The target is a bacterial polymerase nucleotidyl transferase domain-containing protein.

Target sequence: MRKKSRAEPVTLEKESVKNLLRTLMPELRRIYRVRSLALFGSVVRGEARARSDIDLLVEFEDADFPVSLLEFISLRNFLSDKLGRRVDLVEKQTLRPTLRERILREAESI

Starting nanobody, numbered sequentially along the chain: QVQLVESGGGLVQAGGSLRLSCAASGFTHPPINMRWYRQAPGKEREWVAAIDVAEGKTYYADSVKGRFTISRDNAKNTVYLQMNSLKPEDTAVYYCNVSTLDSSGPLKSYWGQGTQVTVSA

A model of the two together, with the target as the first chain:
């Protein structure tokens, strides 16, 4: 395999992040089985700092065929490489109830 | 380099059976799963069945559970879909998909060209 390289870091502003993610959505659907993706956390709230993670909420197409840990890690790494920033990737169906309401309230769909 | 060739589609009466095959070749990295999808006219492509390569576990969409069986021939890198008790609602183009994962690289996904299944009332 070839040497990995990251893209230039995306600006930590929600519309900039969302626009870049929109360009990736076809590949995410085709390769990674992504049904939907949403941005949440400090970037959405306008509170991101230079070292902030980009928090993403993901839902996969096929609830009855789980995404394996290796596939999930590969997706997270792919997103980090494309965004040039650390990504915190959370699956919607595994959200604990105490966090779910808060995250879903602020999440913005890609 | 990578080739996925589906076969076994055709016209069958409701209640009948068909067996689809997907011959896969040319992989440089091991498959991690093999899947069947279908797309009916005017509808979105939907997942039908999957087999995990490492453990051999099988998974099915609710609409086909008990009627369809996915299986795999390890020696030939071929995945099958046995379709029994076919209904007109099963009419679609059926697509084979294989995902591969390099130990240090990204996930890759490969699609076949599709094979038509038509179930008459």
């Amino acid at each position: 395999m070839r040497k990995k390289s990251r893209a230039e870091p995306v600006t930590l502003e929600k519309e900039s992040v969302k626009n870049l993610l929109r360009t990736l959505m076809p590949e995410l659907r085709r390769i990674y089985r992504v049904r939907s993706l949403a941005l949440f956390g400090s970037v959405v709230r306008g509170e991101a700092r230079a070292r902030s993670d980009i928090d993403l909420l993901v839902e996969f197409e096929d609830a009855d065929f789980p995404v394996s840990l290796l596939e999930f890690i590969s997706l997270r790494n792919f997103l980090s490489d494309k965004l040039g920033r650390r990504v915190d990737l959370v699956e919607k169906q595994t959200l604990r109830p105490t966090l779910r309401e808060r995250i879903l309230r602020e999440a913005e769909s890609i | 380099q990578v080739q996925l060739v589906e076969s076994g589609g055709g016209l069958v009466q409701a209640g009948g059976s068909l067996r689809l095959s997907c011959a896969a070749s040319g992989f440089t990295h091991p498959p991690i799963n093999m899947r069947w999808y279908r797309q009916a006219p005017g509808k979105e492509r939907e997942w039908v069945a999957a087999i995990d390569v490492a453990e051999g576990k099988t998974y099915y969409a609710d609409s086909v559970k008990g009627r369809f069986t996915i299986s795999r021939d390890n020696a030939k890198n071929t995945v099958y879909l046995q379709m029994n008790s076919l209904k007109p609602e099963d009419t679609a183009v059926y697509y084979c998909n294989v995902s591969t994962l390099d130990s240090s690289g990204p996930l890759k996904s490969y699609w076949g060209q599709g094979t038509q299944v038509t179930v008459s009332a």

All structures and binding effects described here were inferred by computation, and none was observed experimentally.

The first variant made R35Q/Y59I in the starting design, the initial parent. Binder R35, in CDR1, rested on target F65 near the like-charged target R33, while binder Y59, in CDR2, lay against target F65 and P66. Computed binding went down sharply. No reliable pose emerged, so the loss could not be traced to either substitution.

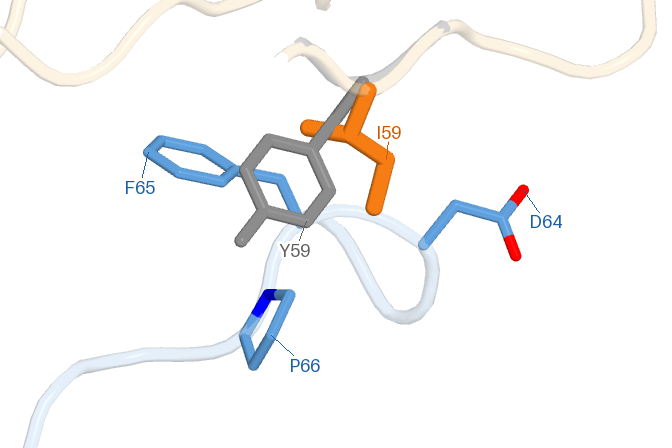
Y59I is laid onto the parent's pose near target D64, F65 and P66, with the old side chain gray, the new one orange and target residues blue. These views use one predicted model apiece and draw its polar contacts as dashes; the text counts only contacts that most of the models share.

Next came Y59V/L101V, which shortened both the tyrosine over target F65 and P66 and a CDR3 leucine touching target L70. The predicted effect was strongly negative, and the nanobody could not be placed with confidence. Valine may have been too short to reach the target from either or both positions.

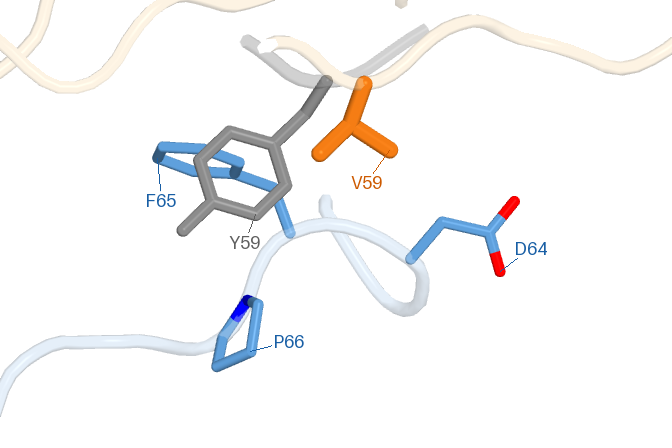
Y59V is shown beside target D64, F65 and P66.

S104T/P106Y changed CDR3, where S104 had no lasting contact and P106 only grazed target Y32 and S74. Computed binding went up, and this variant became the parent. Y106 packed against target F78 and D81 and hydrogen-bonded to D81, while T104 brushed target K4. Binder G105 also gained a backbone hydrogen bond to target S74. Tyrosine offers a ring to an aromatic neighbor and a hydroxyl to a carboxylate, a plausible fit here, although neither substitution was tried alone.

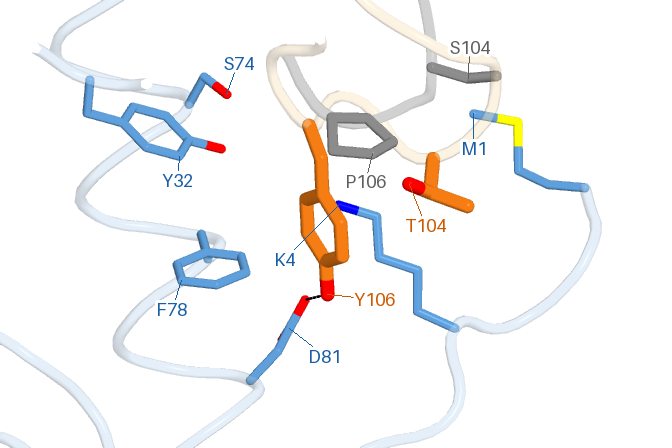
P106Y and S104T appear with target M1, K4, Y32, S74, F78 and D81.

R35F replaced the binder arginine that sat on target F65 close to target R33. It was predicted to be deleterious. F35 still touched F65, but binder framework residue W47 no longer did. Any relief from charge repulsion may have been outweighed by disturbed packing around that target ring.

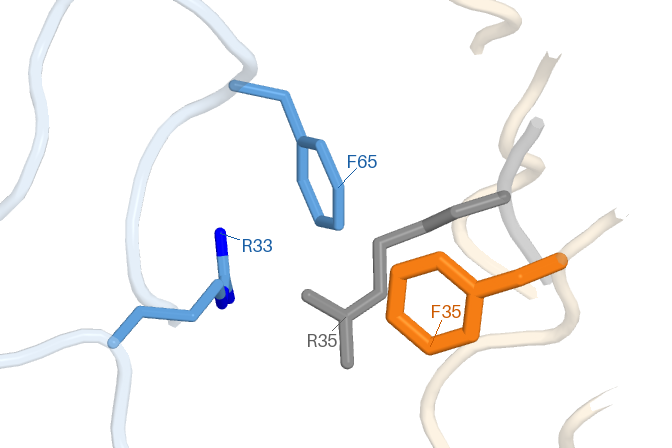
R35F is shown with target R33 and F65.

Y59I/L107M altered the tyrosine over target F65 and P66 along with a CDR3 leucine. That leucine nestled against target I31, Y32 and E71 and made backbone hydrogen bonds to target Y32 and S74. The variant was expected to be a much weaker binder. It had no dependable pose, and because Y59I had already appeared in a large predicted loss, it revealed little about methionine.

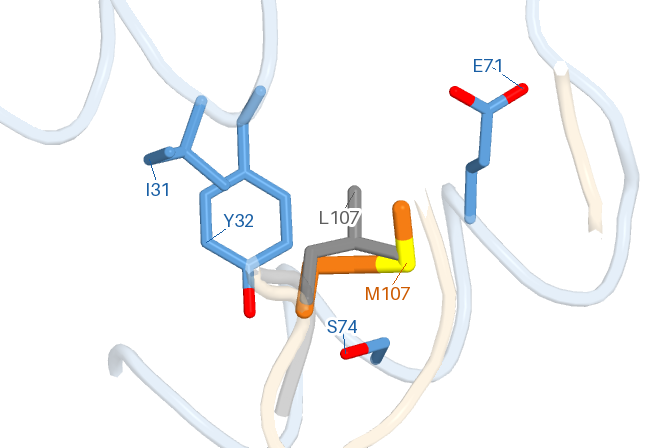
L107M is drawn among target I31, Y32, E71 and S74.

In N33Y/L107D, the same leucine changed together with CDR1 residue N33, which touched target F65 and hydrogen-bonded to target E71. Computed binding dropped steeply, leaving the bound arrangement uncertain. Aspartate would probably suit a partly nonpolar site beside target E71 poorly, and tyrosine might not fit where asparagine had, but the two effects could not be separated.

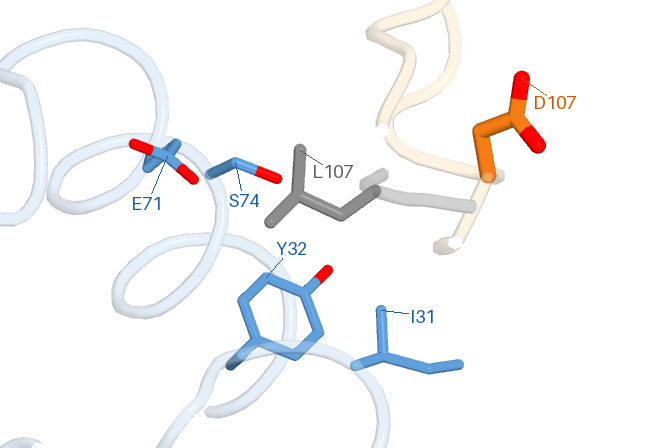
L107D is overlaid on the parent's pose with target I31, Y32, E71 and S74.

R35G/S109D removed the arginine side chain lying on target F65 and put an acid in place of a CDR3 serine that skimmed target I31. The pair was predicted to be highly deleterious. The pose shifted, and neither new residue held a steady contact. Glycine could have left a gap beside target F65, though this variant alone could not assign the cause.

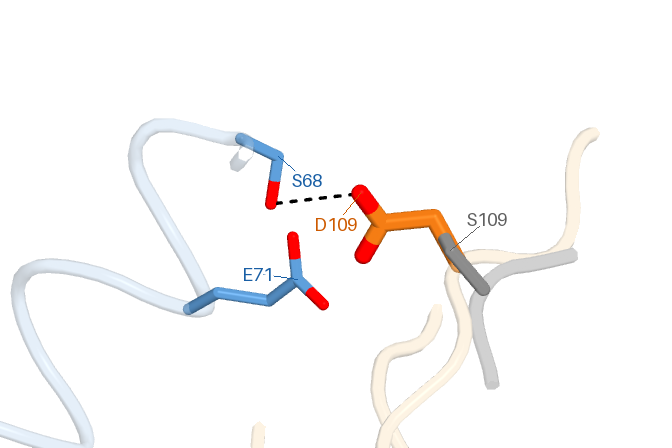
S109D is shown with target S68 and E71, with the old binder laid onto the new pose.

R35S/Y59M substituted two of the binder side chains that met target F65. Its predicted effect was large and negative, and no trustworthy pose was found. A small serine and a flexible methionine may have covered that ring less well than arginine and tyrosine.

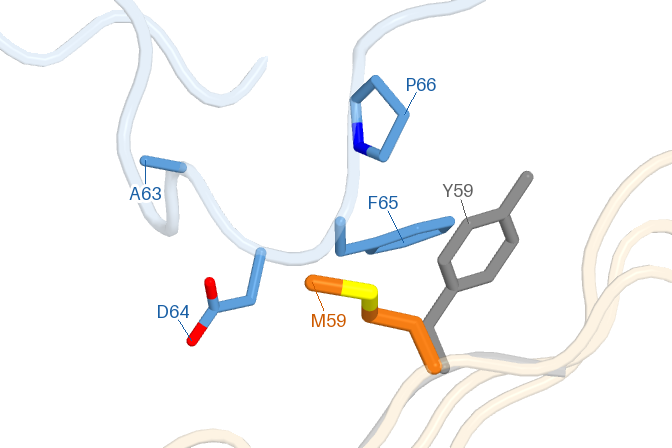
Y59M is placed on the parent's pose beside target A63, D64, F65 and P66.

S109D was then made alone, at the serine that lightly touched target I31. It was predicted to be beneficial and was carried forward. D109 formed a salt bridge with target R30, apparently trading a marginal contact for a useful charge pair. Since R35G/S109D had come from the same parent, this implicated R35G in that earlier loss.

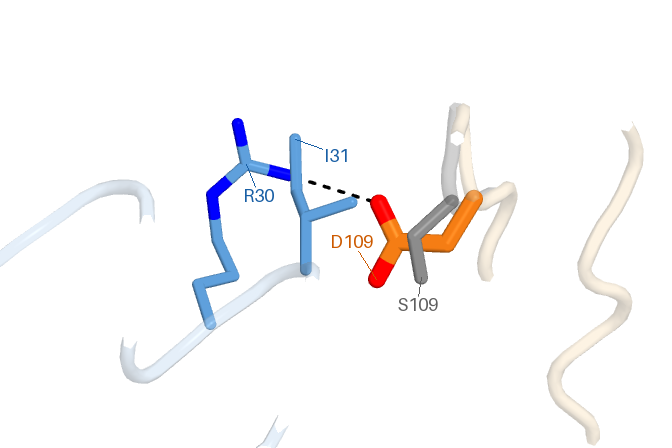
S109D appears next to target R30 and I31.

L101Y/Y106K followed. In this parent, L101 just reached target S74, whereas Y106 lay against target K4, F78 and D81 and hydrogen-bonded to the last. Computed binding went far down, with no credible pose. Lysine could in principle pair with target D81, but it lacks a ring and would bring positive charge near target K4. The extra bulk at binder position 101 might also have mattered.

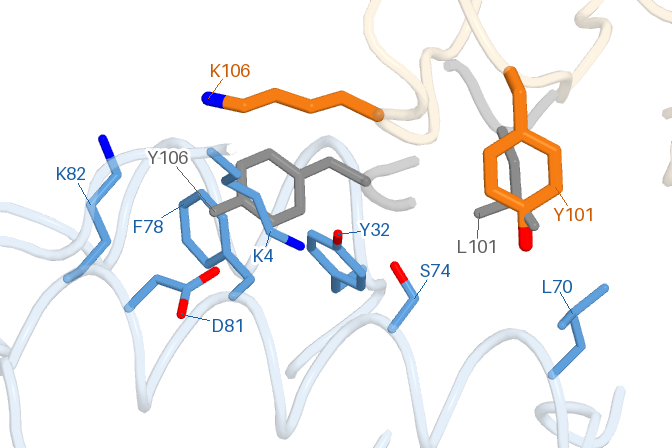
Y106K and L101Y are laid onto the parent's pose with target K4, Y32, L70, S74, F78, D81 and K82.

D102L/K108D replaced two charged CDR3 residues: D102 had no steady partner, and K108 made only glancing contact with target I31. The variant was expected to be a stronger binder and became the parent. D108 formed a salt bridge with target R2, which L102 also grazed. Binder Y106 now packed against R2 as well, binder L107 made a backbone hydrogen bond to it, and binder R35 gained packing with target R33. Reversing the charge at 108 plausibly helped CDR3 hold the target's basic N-terminal segment, but the contribution of each substitution remained unknown.

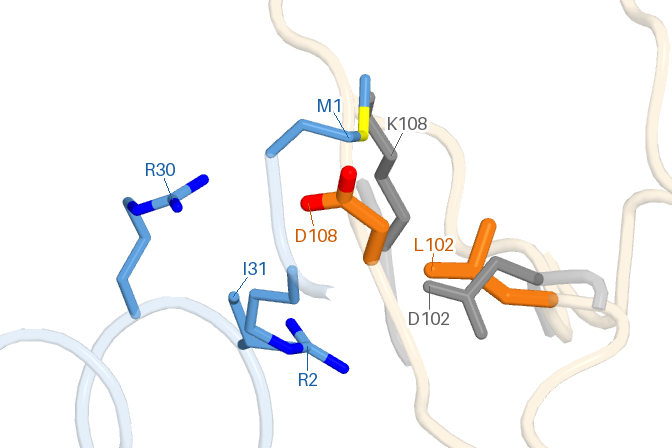
K108D and D102L are shown with target M1, R2, R30 and I31.

Y59K changed only the binder tyrosine that covered target F65 and P66. The predicted effect was strongly negative. K59 touched target D64 and F65 but missed P66. Binder T104 picked up target K3, yet packing was lost between binder I32 and target E71, binder R35 and target R33, and binder W47 and target D62. A nearby acid evidently did not make lysine suitable. The broad tyrosine ring may help seat the whole nanobody, which would also fit the variants carrying isoleucine, valine or methionine here.

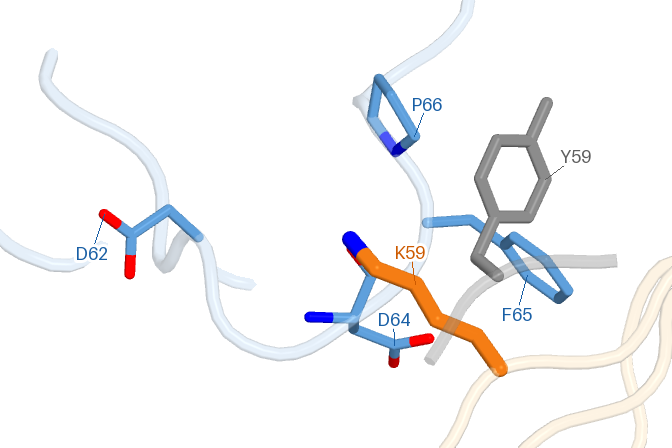
Y59K is drawn with target D62, D64, F65 and P66.

Y59R/Y106L exchanged two binder tyrosines, one on target F65 and P66, the other among target R2, K4, F78 and D81. Computed binding fell steeply, and the pose could not be resolved. Both aromatic rings were gone, and leucine had no hydroxyl to offer target D81, so either substitution could have been responsible.

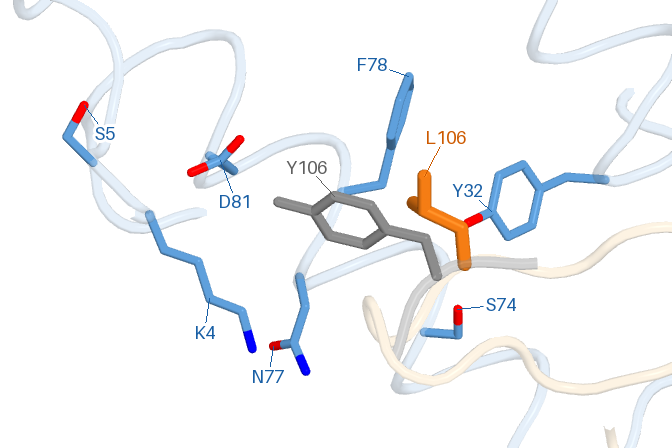
Y106L appears among target K4, S5, Y32, S74, N77, F78 and D81.

D109I put a nonpolar side chain in place of the aspartate paired with target R30. This variant was expected to be a weaker binder. I109 settled against target I31, but the salt bridge disappeared, as did the packing of binder R35 with target R33. Charge pairing seemed to be worth more here than hydrophobic contact.

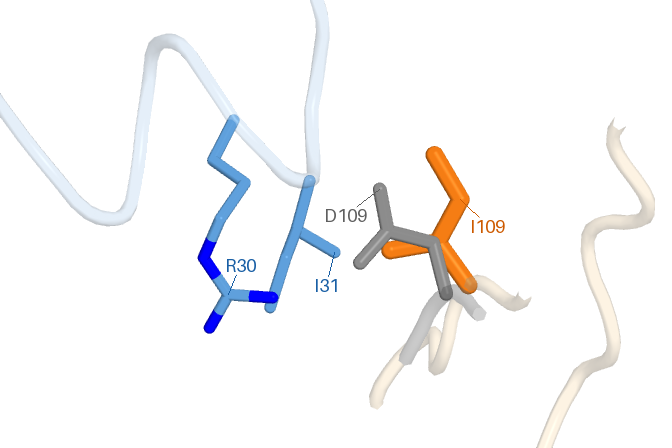
D109I is shown beside target R30 and I31.

G105N/L107Y enlarged two CDR3 residues. G105 made a backbone hydrogen bond to target S74, and L107 made such bonds to target R2, Y32 and S74 while resting against target Y32, E71 and S74. The combination was predicted to be severely deleterious and gave no reliable pose. Larger side chains may have prevented the close approach those backbone bonds require, although neither was examined separately.

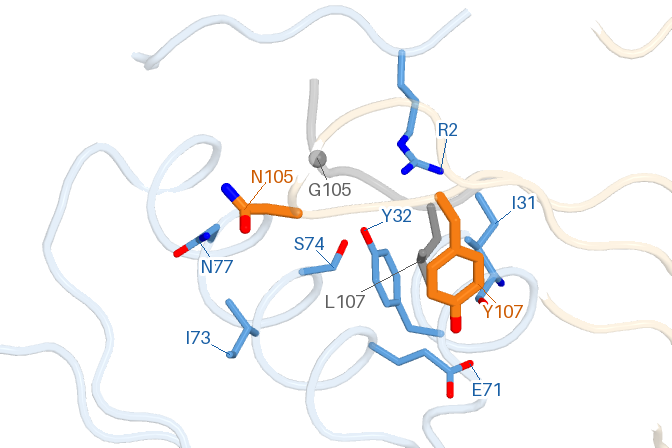
L107Y and G105N are overlaid on the parent's pose with target R2, I31, Y32, E71, I73, S74 and N77.

I32K/D109Q changed a CDR1 isoleucine lying against target E71 and the aspartate that paired with target R30. Computed binding went down by a wide margin. K32 merely brushed target S68, and it was binder R35 that formed a salt bridge with E71, losing its packing with target R33. Q109 touched target I31 and hydrogen-bonded to its backbone, while binder L102 and D108 packed against target R2. These additions apparently could not make up for losing the isoleucine contact and the R30 salt bridge together.

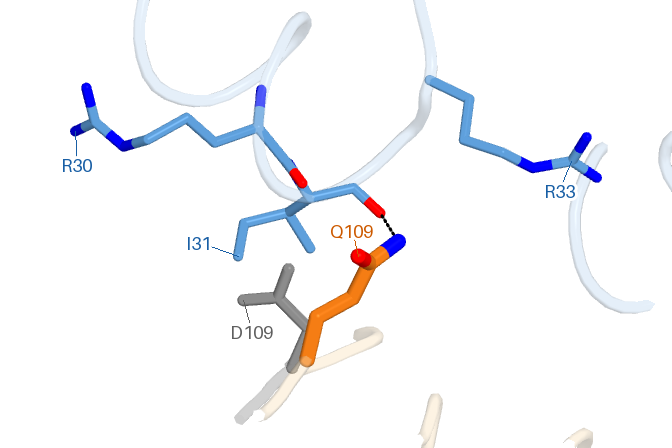
D109Q is drawn with target R30, I31 and R33.

The best design overall carried D102L/S104T/P106Y/K108D/S109D. It had a confidently modelled interface and was expected to be a much stronger binder than the starting nanobody.

Final sequence: QVQLVESGGGLVQAGGSLRLSCAASGFTHPPINMRWYRQAPGKEREWVAAIDVAEGKTYYADSVKGRFTISRDNAKNTVYLQMNSLKPEDTAVYYCNVSTLLSTGYLDDYWGQGTQVTVSA

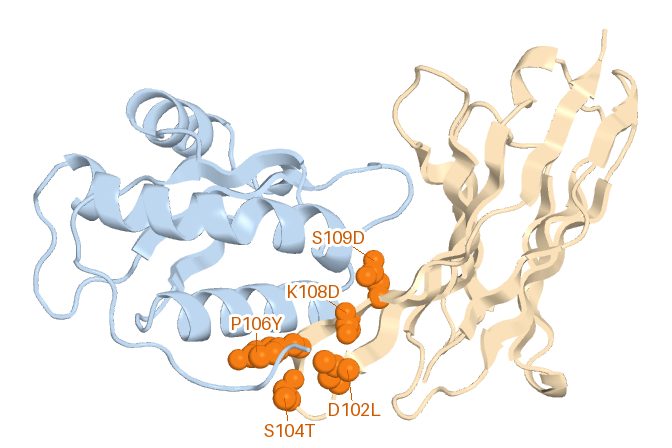
The final complex is shown with the target pale blue, the binder pale orange and the side chains that differ from the start as orange spheres.

For this target, the predictions favored preserving the binder residues around target F65: N33, R35, W47, A50 and Y59. Single substitutions supported tyrosine at 59 and arginine at 35, despite the positive target residue near the latter. Binder I32 and N33 also supplied nonpolar packing and a hydrogen bond, respectively, to target E71.

In CDR3, the predictions favored a ring with a hydrogen-bond donor at 106, facing target F78 and D81, and retention of the small G105 and aliphatic L107 with their backbone hydrogen bonds. They also favored acids at 108 and 109, opposite target R2 and R30. Of these CDR3 preferences, only the one at 109 was isolated. The changes to avoid, judging by computed binding, were removing either of the tyrosines at 59 and 106, replacing R35, giving up the acid at 109, and combinations that added bulk or charge at binder positions 32, 33, 105 or 107.